# Side-chain swaps in a nanobody against a Paenibacillus diamine N-acetyltransferase

The starting design is a 116-residue nanobody (VHH): QLQLVESGGGLVQAGGSMRLSCAASGSGSASSDGWHRQAPGKQRELVAAIKDGRTRYDDSVKGRFTISRDNTKNTVYLQMNSLKVEDTAVYYCARDDFGNEGNDYWGQGTQVTVSS

Its target is a diamine N-acetyltransferase from Paenibacillus: MLITSQNIDLRPTGLQDLGFVLAAEQDEHNCRYVGQWSREKHAAAIFDEDILHLIIQDKTGQPAGYVIITGLQDPNLCTCLLRIVLHTKGRGYGTAAVCMIREWIFRNTKTHRLWLDVKDFNLRARHVYEAAGFKVEGVLREAVKRGDSFDSMVIMSILRQEYEEQLY

The predicted pose of the binder on its target:
């Protein structure tokens, strides 16, 4: 599977990519927004048919980030955009990846609801998701412990009929 | 807190069979169960996984190993047939919660030694 655009491609993550994946999620500019998974957990996710684990790569073939999507086999047809993590920032790759994933999910699966959560203080990501058509459903107040503090998560989603209305 | 305890390991001759068990106790999110193994000097590798009745296997064990789950006993099994010397490793059961902040849980490991 390969999802292509003018600026980036999305390809399946292999075991050989896990060094890059771990470094990207542990980076000081990412770790406050995303949980820390073991190498073994990432490997298990690659195996799982319910999960899509993808590398974001630029047109030269260099890894620029990764994406995790879960719930491909969910009986309620709810698919989660679990993570988008960028190593290469400031190039619009996050926005491109969100749009590419939205398109692929609604065109290639039976998904009714594509959803995500995002830390309430991650204003850049929230703006990207709103621009891609995601709507706020609510807030999980102080749901994630981070050291001695607690983070709130904003829940956002887009429904199949909303996606289809935007297509005309 | 969810705890995982492996049993069933030991010494077996090549060509033989062995069944590992992983009993779970305590509370925690259910998601995916798996068996991993670590041979001396190597990284821990996924061997088999089961989620919602769906199974996956590493190519090195396909056709020889079978993962299964008994929900009434909260126990996961690894049936290992046609064992080879290269299957010698410490075998760990794991349970993964694939939520963004989800935990993974590991057993202490059980030694499997396959002699020629």
């Amino acid at each position: 599977m390969l999802i292509t655009s003018q600026n980036i491609d999305l390809r399946p993550t292999g075991l050989q990519d896990l060094g890059f994946v771990l470094a990207a999620e542990q980076d000081e500019h990412n770790c406050r927004y995303v949980g820390q998974w073991s190498r073994e957990k990432h490997a298990a996710a690659i195996f799982d048919e319910d999960i899509l684990h993808l590398i974001i790569q630029d047109k030269t073939g260099q890894p620029a980030g990764y994406v995790i999507i879960t719930g491909l086999q969910d009986p309620n047809l709810c698919t989660c955009l679990l993570r988008i993590v960028l190593h290469t920032k400031g190039r619009g790759y996050g926005t491109a990846a969100v749009c590419m994933i939205r398109e692929w999910i609604f065109r290639n699966t039976k998904t009714h609801r594509l959803w995500l959560d995002v830390k309430d203080f991650n204003l850049r990501a929230r703006h990207v998701y709103e621009a891609a058509g995601f709507k706020v459903e609510g807030v999980l107040r102080e749901a994630v412990k981070r050291g001695d503090s607690f983070d709130s998560m904003v829940i956002m989603s887009i429904l199949r009929q909303e996606y289809e209305e935007q297509l005309y | 807190q969810l705890q995982l305890v492996e049993s069933g390991g030991g010494l077996v001759q090549a060509g033989g069979s062995m069944r590992l068990s992983c009993a779970a106790s305590g509370s925690g999110s259910a998601s995916s169960d798996g068996w991993h193994r670590q041979a001396p000097g190597k990284q821990r590798e996924l061997v088999a996984a089961i989620k919602d009745g769906r199974t996956r296997y590493d190519d090195s064990v396909k056709g020889r190993f079978t993962i299964s789950r008994d929900n009434t006993k909260n126990t996961v099994y690894l049936q290992m047939n046609s064992l080879k010397v290269e299957d010698t490793a410490v075998y760990y059961c794991a349970r993964d919660d694939f939520g963004n902040e989800g935990n993974d849980y590991w057993g202490q490991g059980t030694q499997v030694t396959v002699s020629s």

Every structure and binding outcome here is computed rather than measured. Numbering is sequential along each chain and follows no antibody scheme.

The binder's framework lies against the target helix spanning R39 to F47. CDR2 faces the target's acidic D48, E49 and D50, while CDR3 reaches across target K41 and W37 toward L82, R83 and V144. Each candidate is compared with the template, the best design so far.

## N100E

The N100E variant is predicted to bind far worse. In CDR3, N100 hydrogen-bonds through its backbone to target W37 and R83, rests against L82 and R83, and bonds to R83 through its side chain too. Glutamate looks like a natural partner for that arginine, yet the candidate has no reliable pose.

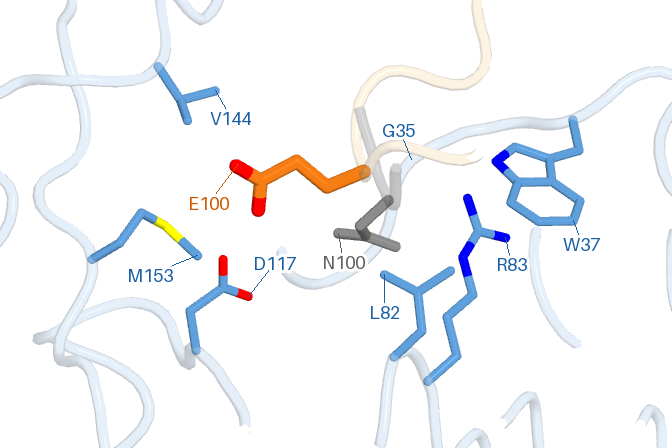
N100E, with the old side chain gray, the new one orange, and target residues including W37, L82 and R83 blue. The close-ups each come from a single predicted structure, whose polar contacts are dashed; the text follows the consensus of the predictions, so the two can differ.

## N100F

For N100F, the computed verdict is strongly destabilizing for binding. No convincing placement emerges. Phenylalanine cannot replace the amide's hydrogen bond to target R83, and may also be too bulky.

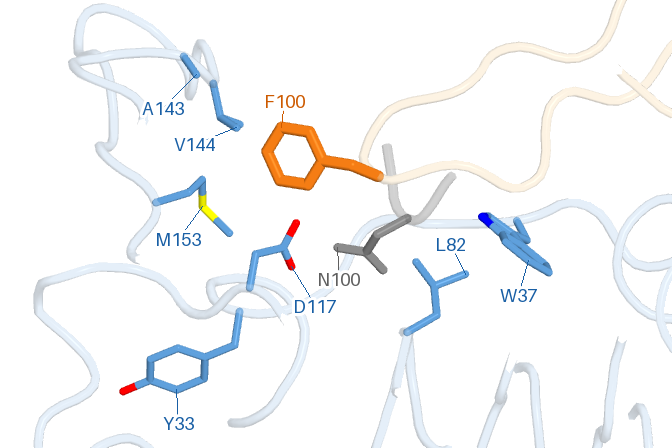
N100F near target Y33, W37, L82 and V144.

## N103W

With N103W, predicted target engagement falls sharply. N103 in CDR3 only grazes target K41, but tryptophan leaves the docking uncertain. A large ring might crowd the interface or disturb the loop.

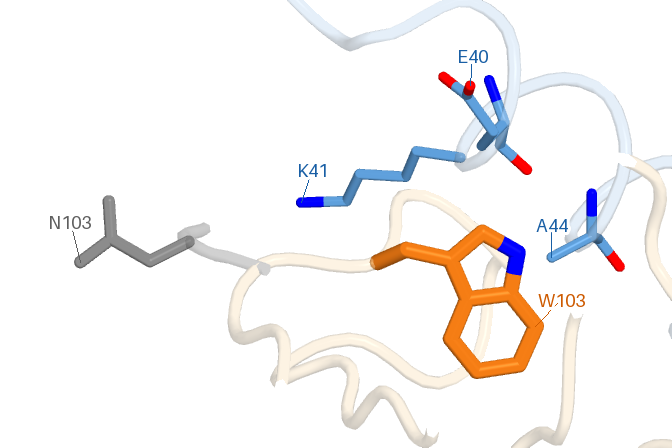
N103W laid onto the earlier pose, beside target E40, K41 and A44.

## F98W

If tested, F98W is expected to come out behind the template. F98 in CDR3 nestles among target W37, K41, A44, A45 and I51. Tryptophan reaches the same residues, while binder R56 loses target E49 and binder Q43 gains a hydrogen bond to target R39. The larger ring may shift the binder's seating.

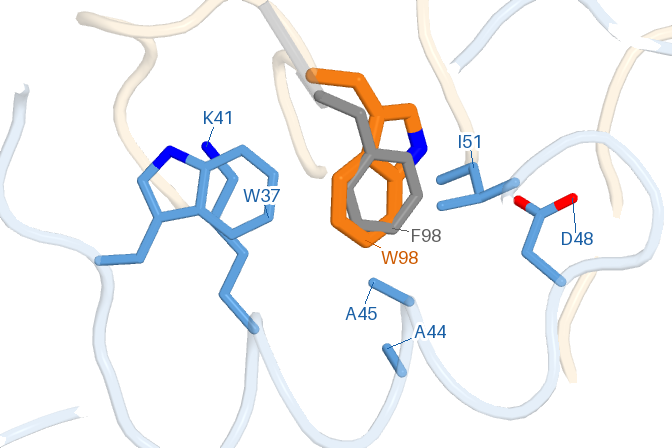
F98W among target W37, K41, A44, A45 and I51.

## D97G

D97G is predicted to be highly detrimental. D97 in CDR3 hydrogen-bonds to target K41 through its backbone, which glycine could do in principle. The candidate nevertheless finds no dependable pose, perhaps because glycine makes the loop too flexible.

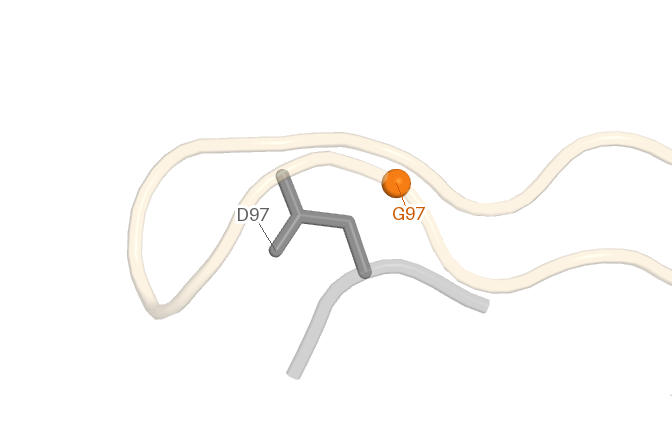
D97G laid onto the earlier pose, with no target residue close enough to draw.

## D58M

The D58M variant is predicted to bind about equally well. Both side chains merely brush target F47 from CDR2, so the added hydrophobicity apparently finds little use. The template keeps D58.

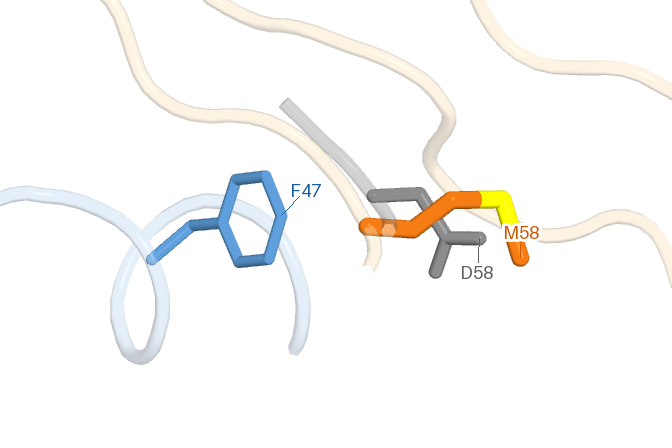
D58M beside target F47.

## F98Y

The modelled verdict on F98Y is destabilizing for binding. Tyrosine keeps most of phenylalanine's neighbours but loses target A44. Binder R56 trades its contact with target E49 for a hydrogen bond to the A44 backbone, and binder D104 comes off target K41. The hydroxyl may fit poorly in this largely nonpolar site.

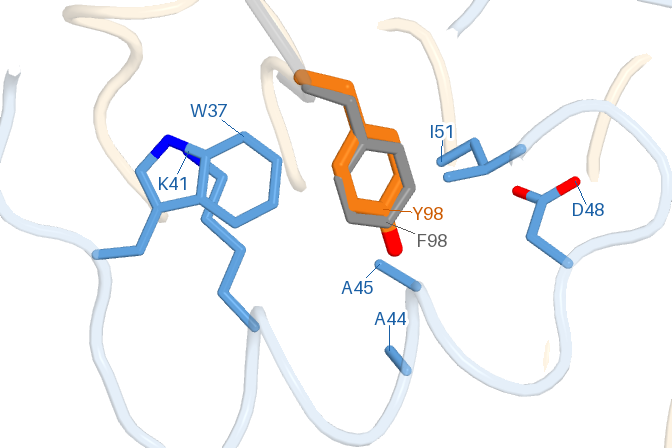
F98Y among target W37, K41, A44, A45 and I51.

## K51R

K51R improves predicted engagement over the template. In CDR2, arginine keeps lysine's salt bridges to target D48 and D50 and also packs against both. Its broad guanidinium group plausibly spans the two acids better. Binder H36 loses contact with target E40, but this candidate becomes the template.

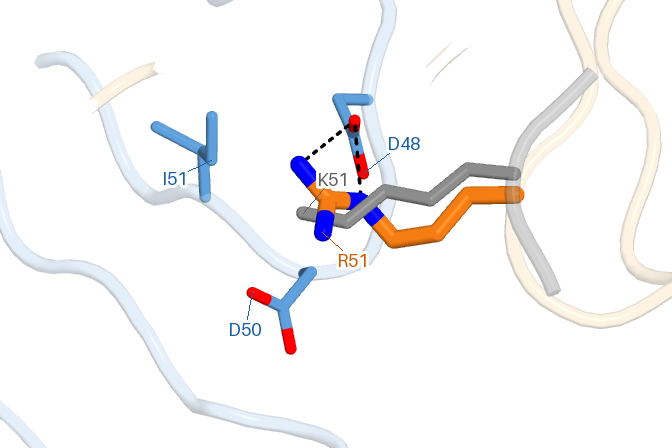
K51R facing target D48, D50 and I51.

## R56N

R56N is expected to come out ahead of the template. Asparagine preserves this CDR2 position's packing on target F47 and its hydrogen bond to the F47 backbone, giving up E49. Meanwhile, binder R54 gains a salt bridge to target D48, possibly because a shorter, neutral neighbour lets it settle there. The swap carries forward.

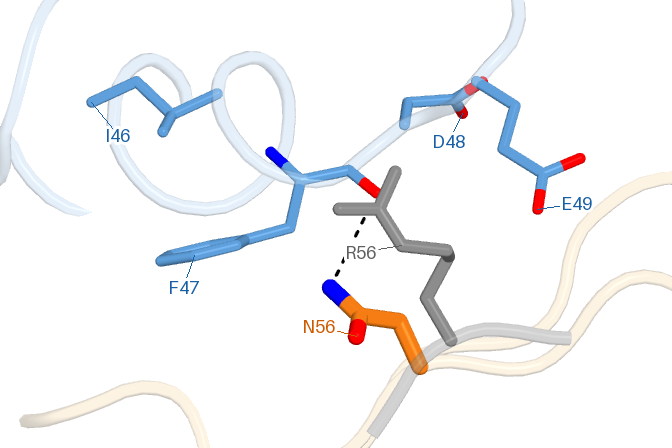
R56N beside target I46, F47, D48 and E49.

## N100E on K51R+R56N

On this template, N100E is computed to be severely detrimental. Glutamate does form a salt bridge with target R83 and a hydrogen bond to the G35 backbone. However, asparagine's backbone bonds to target W37 and R83 disappear, along with its L82 packing. Binder G99 also loses its bond to target W37, and binder R54 its bridge to target D48. The new charge pair seems to come at the cost of the loop's fit.

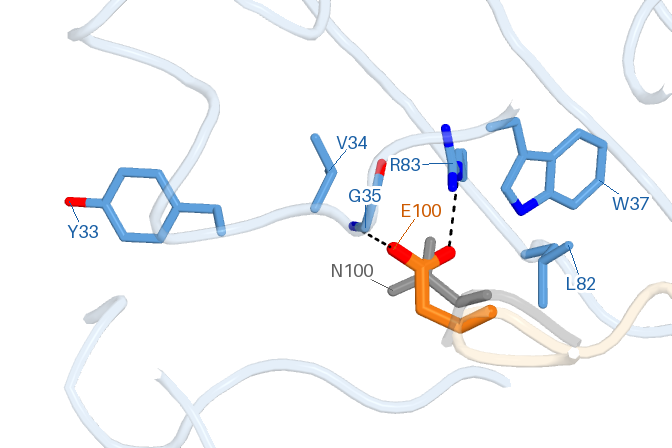
N100E on K51R+R56N, near target G35, W37, L82 and R83.

## E101Y

The E101Y variant is predicted to bind better. In the template's CDR3, E101 rests only against target V144. Tyrosine keeps that contact, adds target V34, G35, K119 and M153, and hydrogen-bonds to the Y33 backbone. A ring with a polar tip appears well suited to this mix of greasy side chains and exposed backbone. The swap joins the template.

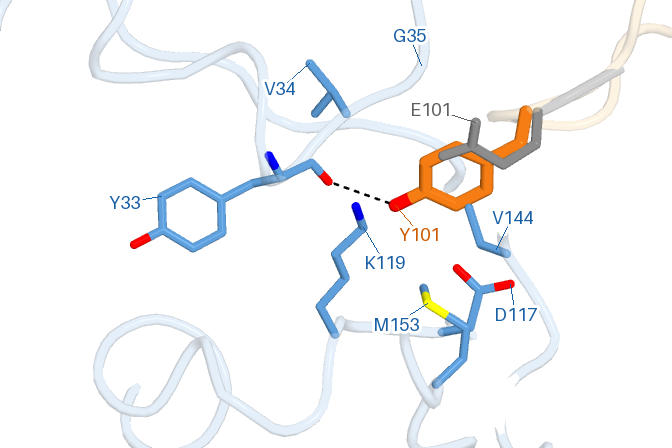
E101Y among target Y33, V34, G35, K119, V144 and M153.

## N100E on K51R+R56N+E101Y

Here the predicted verdict on N100E is destabilizing for binding. Glutamate keeps target G35 and L82 and forms a salt bridge with R83, but again forfeits the backbone bonds to W37 and R83. Binder G99 loses its bond to target W37, and binder Y101 slips off target K119. Asparagine stays, apparently being better at seating the backbone.

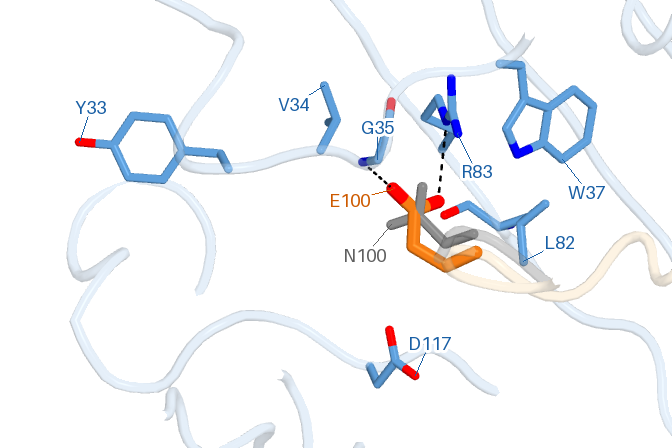
N100E on K51R+R56N+E101Y, near target G35, W37, L82 and R83.

## D96H

D96H leaves modelled engagement comparable to the template. This CDR3 position switches its packing from target K41 to A44, while binder D104 gains a salt bridge to target K41. These changes may cancel out, and the template keeps D96.

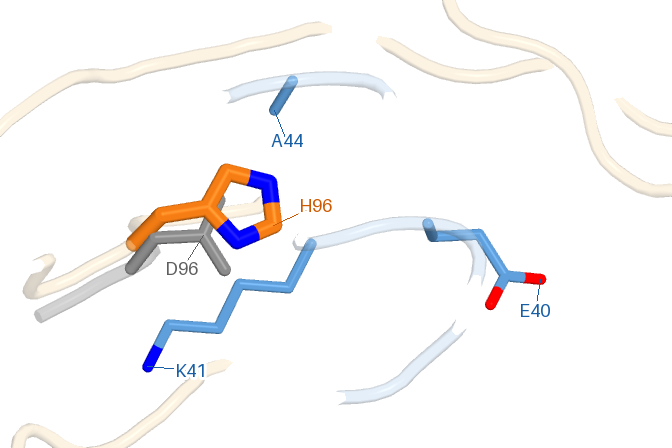
D96H near target E40, K41 and A44.

## S32Q

S32Q is expected to finish behind the template. S32 in CDR1 has no consistent target contact, and glutamine only skims target A44 and D48. Binder H36 and R44 both lose their packing against target E40, suggesting that the longer side chain nudges the framework out of position.

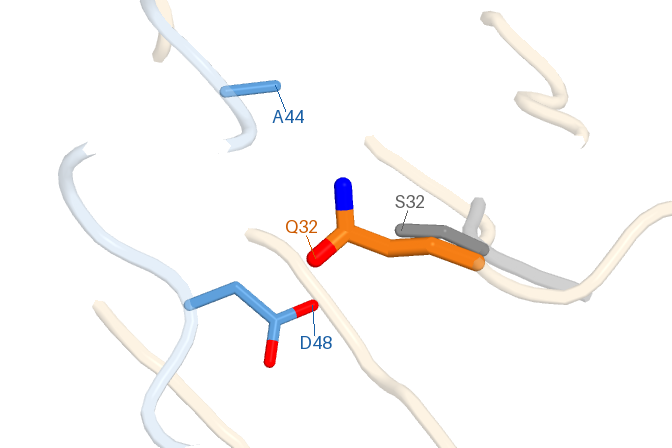
S32Q near target A44 and D48.

## R54Y

The prediction for R54Y is strongly detrimental. Tyrosine retains this CDR2 position's contact with target Q73 but cannot make the salt bridge to D48. Positive charge therefore seems important beside the acidic loop.

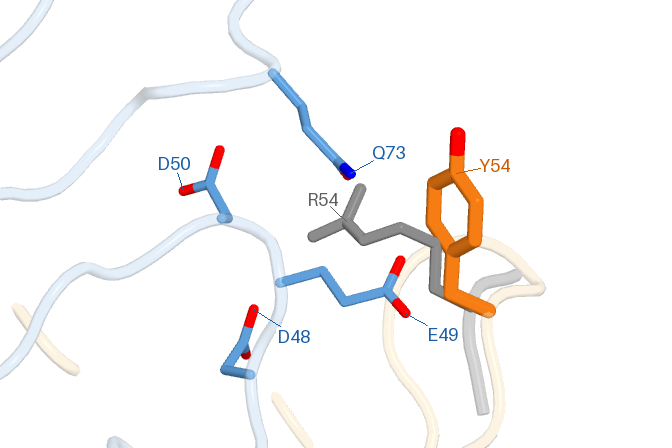
R54Y beside target D48, E49, D50 and Q73.

## R51Y

The R51Y variant is expected to bind much worse. Removing arginine eliminates the salt bridges to target D48 and D50, and no trustworthy pose remains. Those charge pairs probably anchor CDR2.

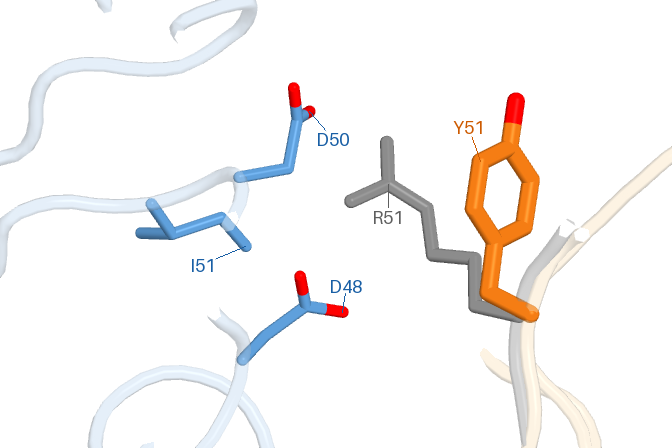
R51Y laid onto the earlier pose, facing target D48, D50 and I51.

## F98K

For F98K, the modelled verdict is severely destabilizing for binding. The candidate cannot be placed with confidence. Lysine would remove the ring from target W37, A44, A45 and I51 and put a positive charge beside target K41, both plausible penalties.

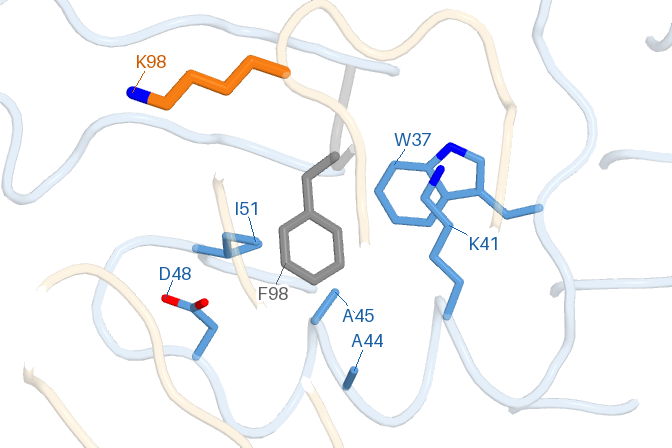
F98K laid onto the earlier pose, among target W37, K41, A44, A45 and I51.

## D104V

D104V greatly reduces predicted engagement. Valine in this CDR3 position still touches target K41 but loses aspartate's hydrogen bond to S38. Binder D97 loses its backbone bond to target K41, and binder H36 comes off target E40. A new hydrogen bond from binder R54 to target Q73 and a salt bridge from binder D96 to target K41 do not compensate. Aspartate may help organize this polar network.

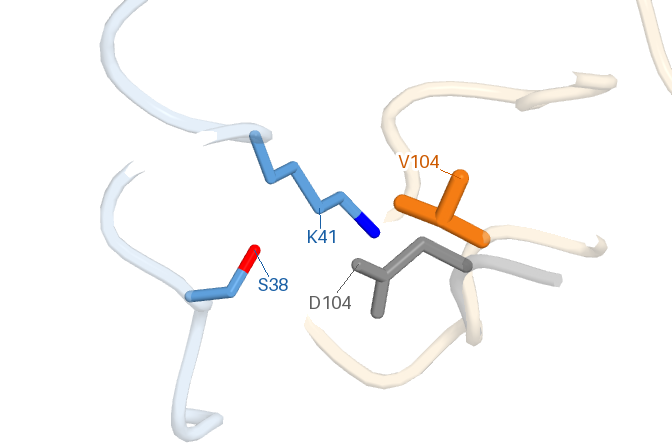
D104V beside target S38 and K41.

## K51R+R56N+E101Y and what the target wants

The best design overall carries K51R+R56N+E101Y, has a confidently modelled interface, and is predicted to bind far better than the start: QLQLVESGGGLVQAGGSMRLSCAASGSGSASSDGWHRQAPGKQRELVAAIRDGRTNYDDSVKGRFTISRDNTKNTVYLQMNSLKVEDTAVYYCARDDFGNYGNDYWGQGTQVTVSS

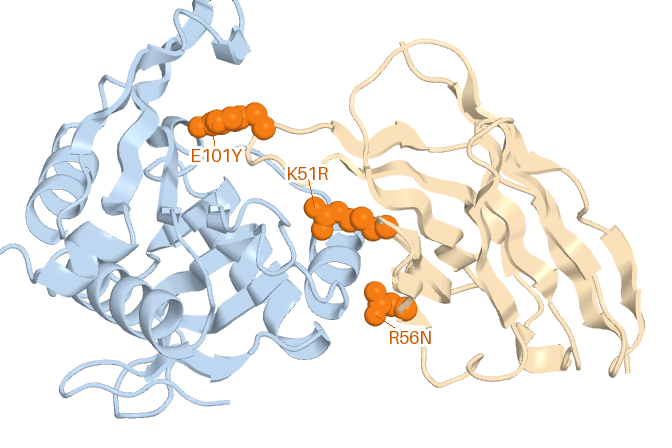
The final complex, with the target pale blue, the binder pale orange, and the K51R+R56N+E101Y side chains as orange spheres.

In CDR2, the predictions favor arginines at binder positions 51 and 54, facing the target's acidic loop. At 56, they prefer a compact asparagine that keeps the hydrogen bond to the target F47 backbone.

In CDR3, they favor phenylalanine at 98 for the nonpolar site beside target W37, and tyrosine at 101 for the patch around target V34, V144 and M153. Binder N100 and D104 supply hydrogen bonds to target R83 and S38, while the framework rests on the target helix around E40.

The predictions argue against replacing either CDR2 arginine with tyrosine, enlarging or charging binder position 98, putting glutamate or phenylalanine at 100, or using valine at 104. They also disfavor glycine at 97 and added bulk at 32 or 103, even though the original side chains there make little direct contact with the target.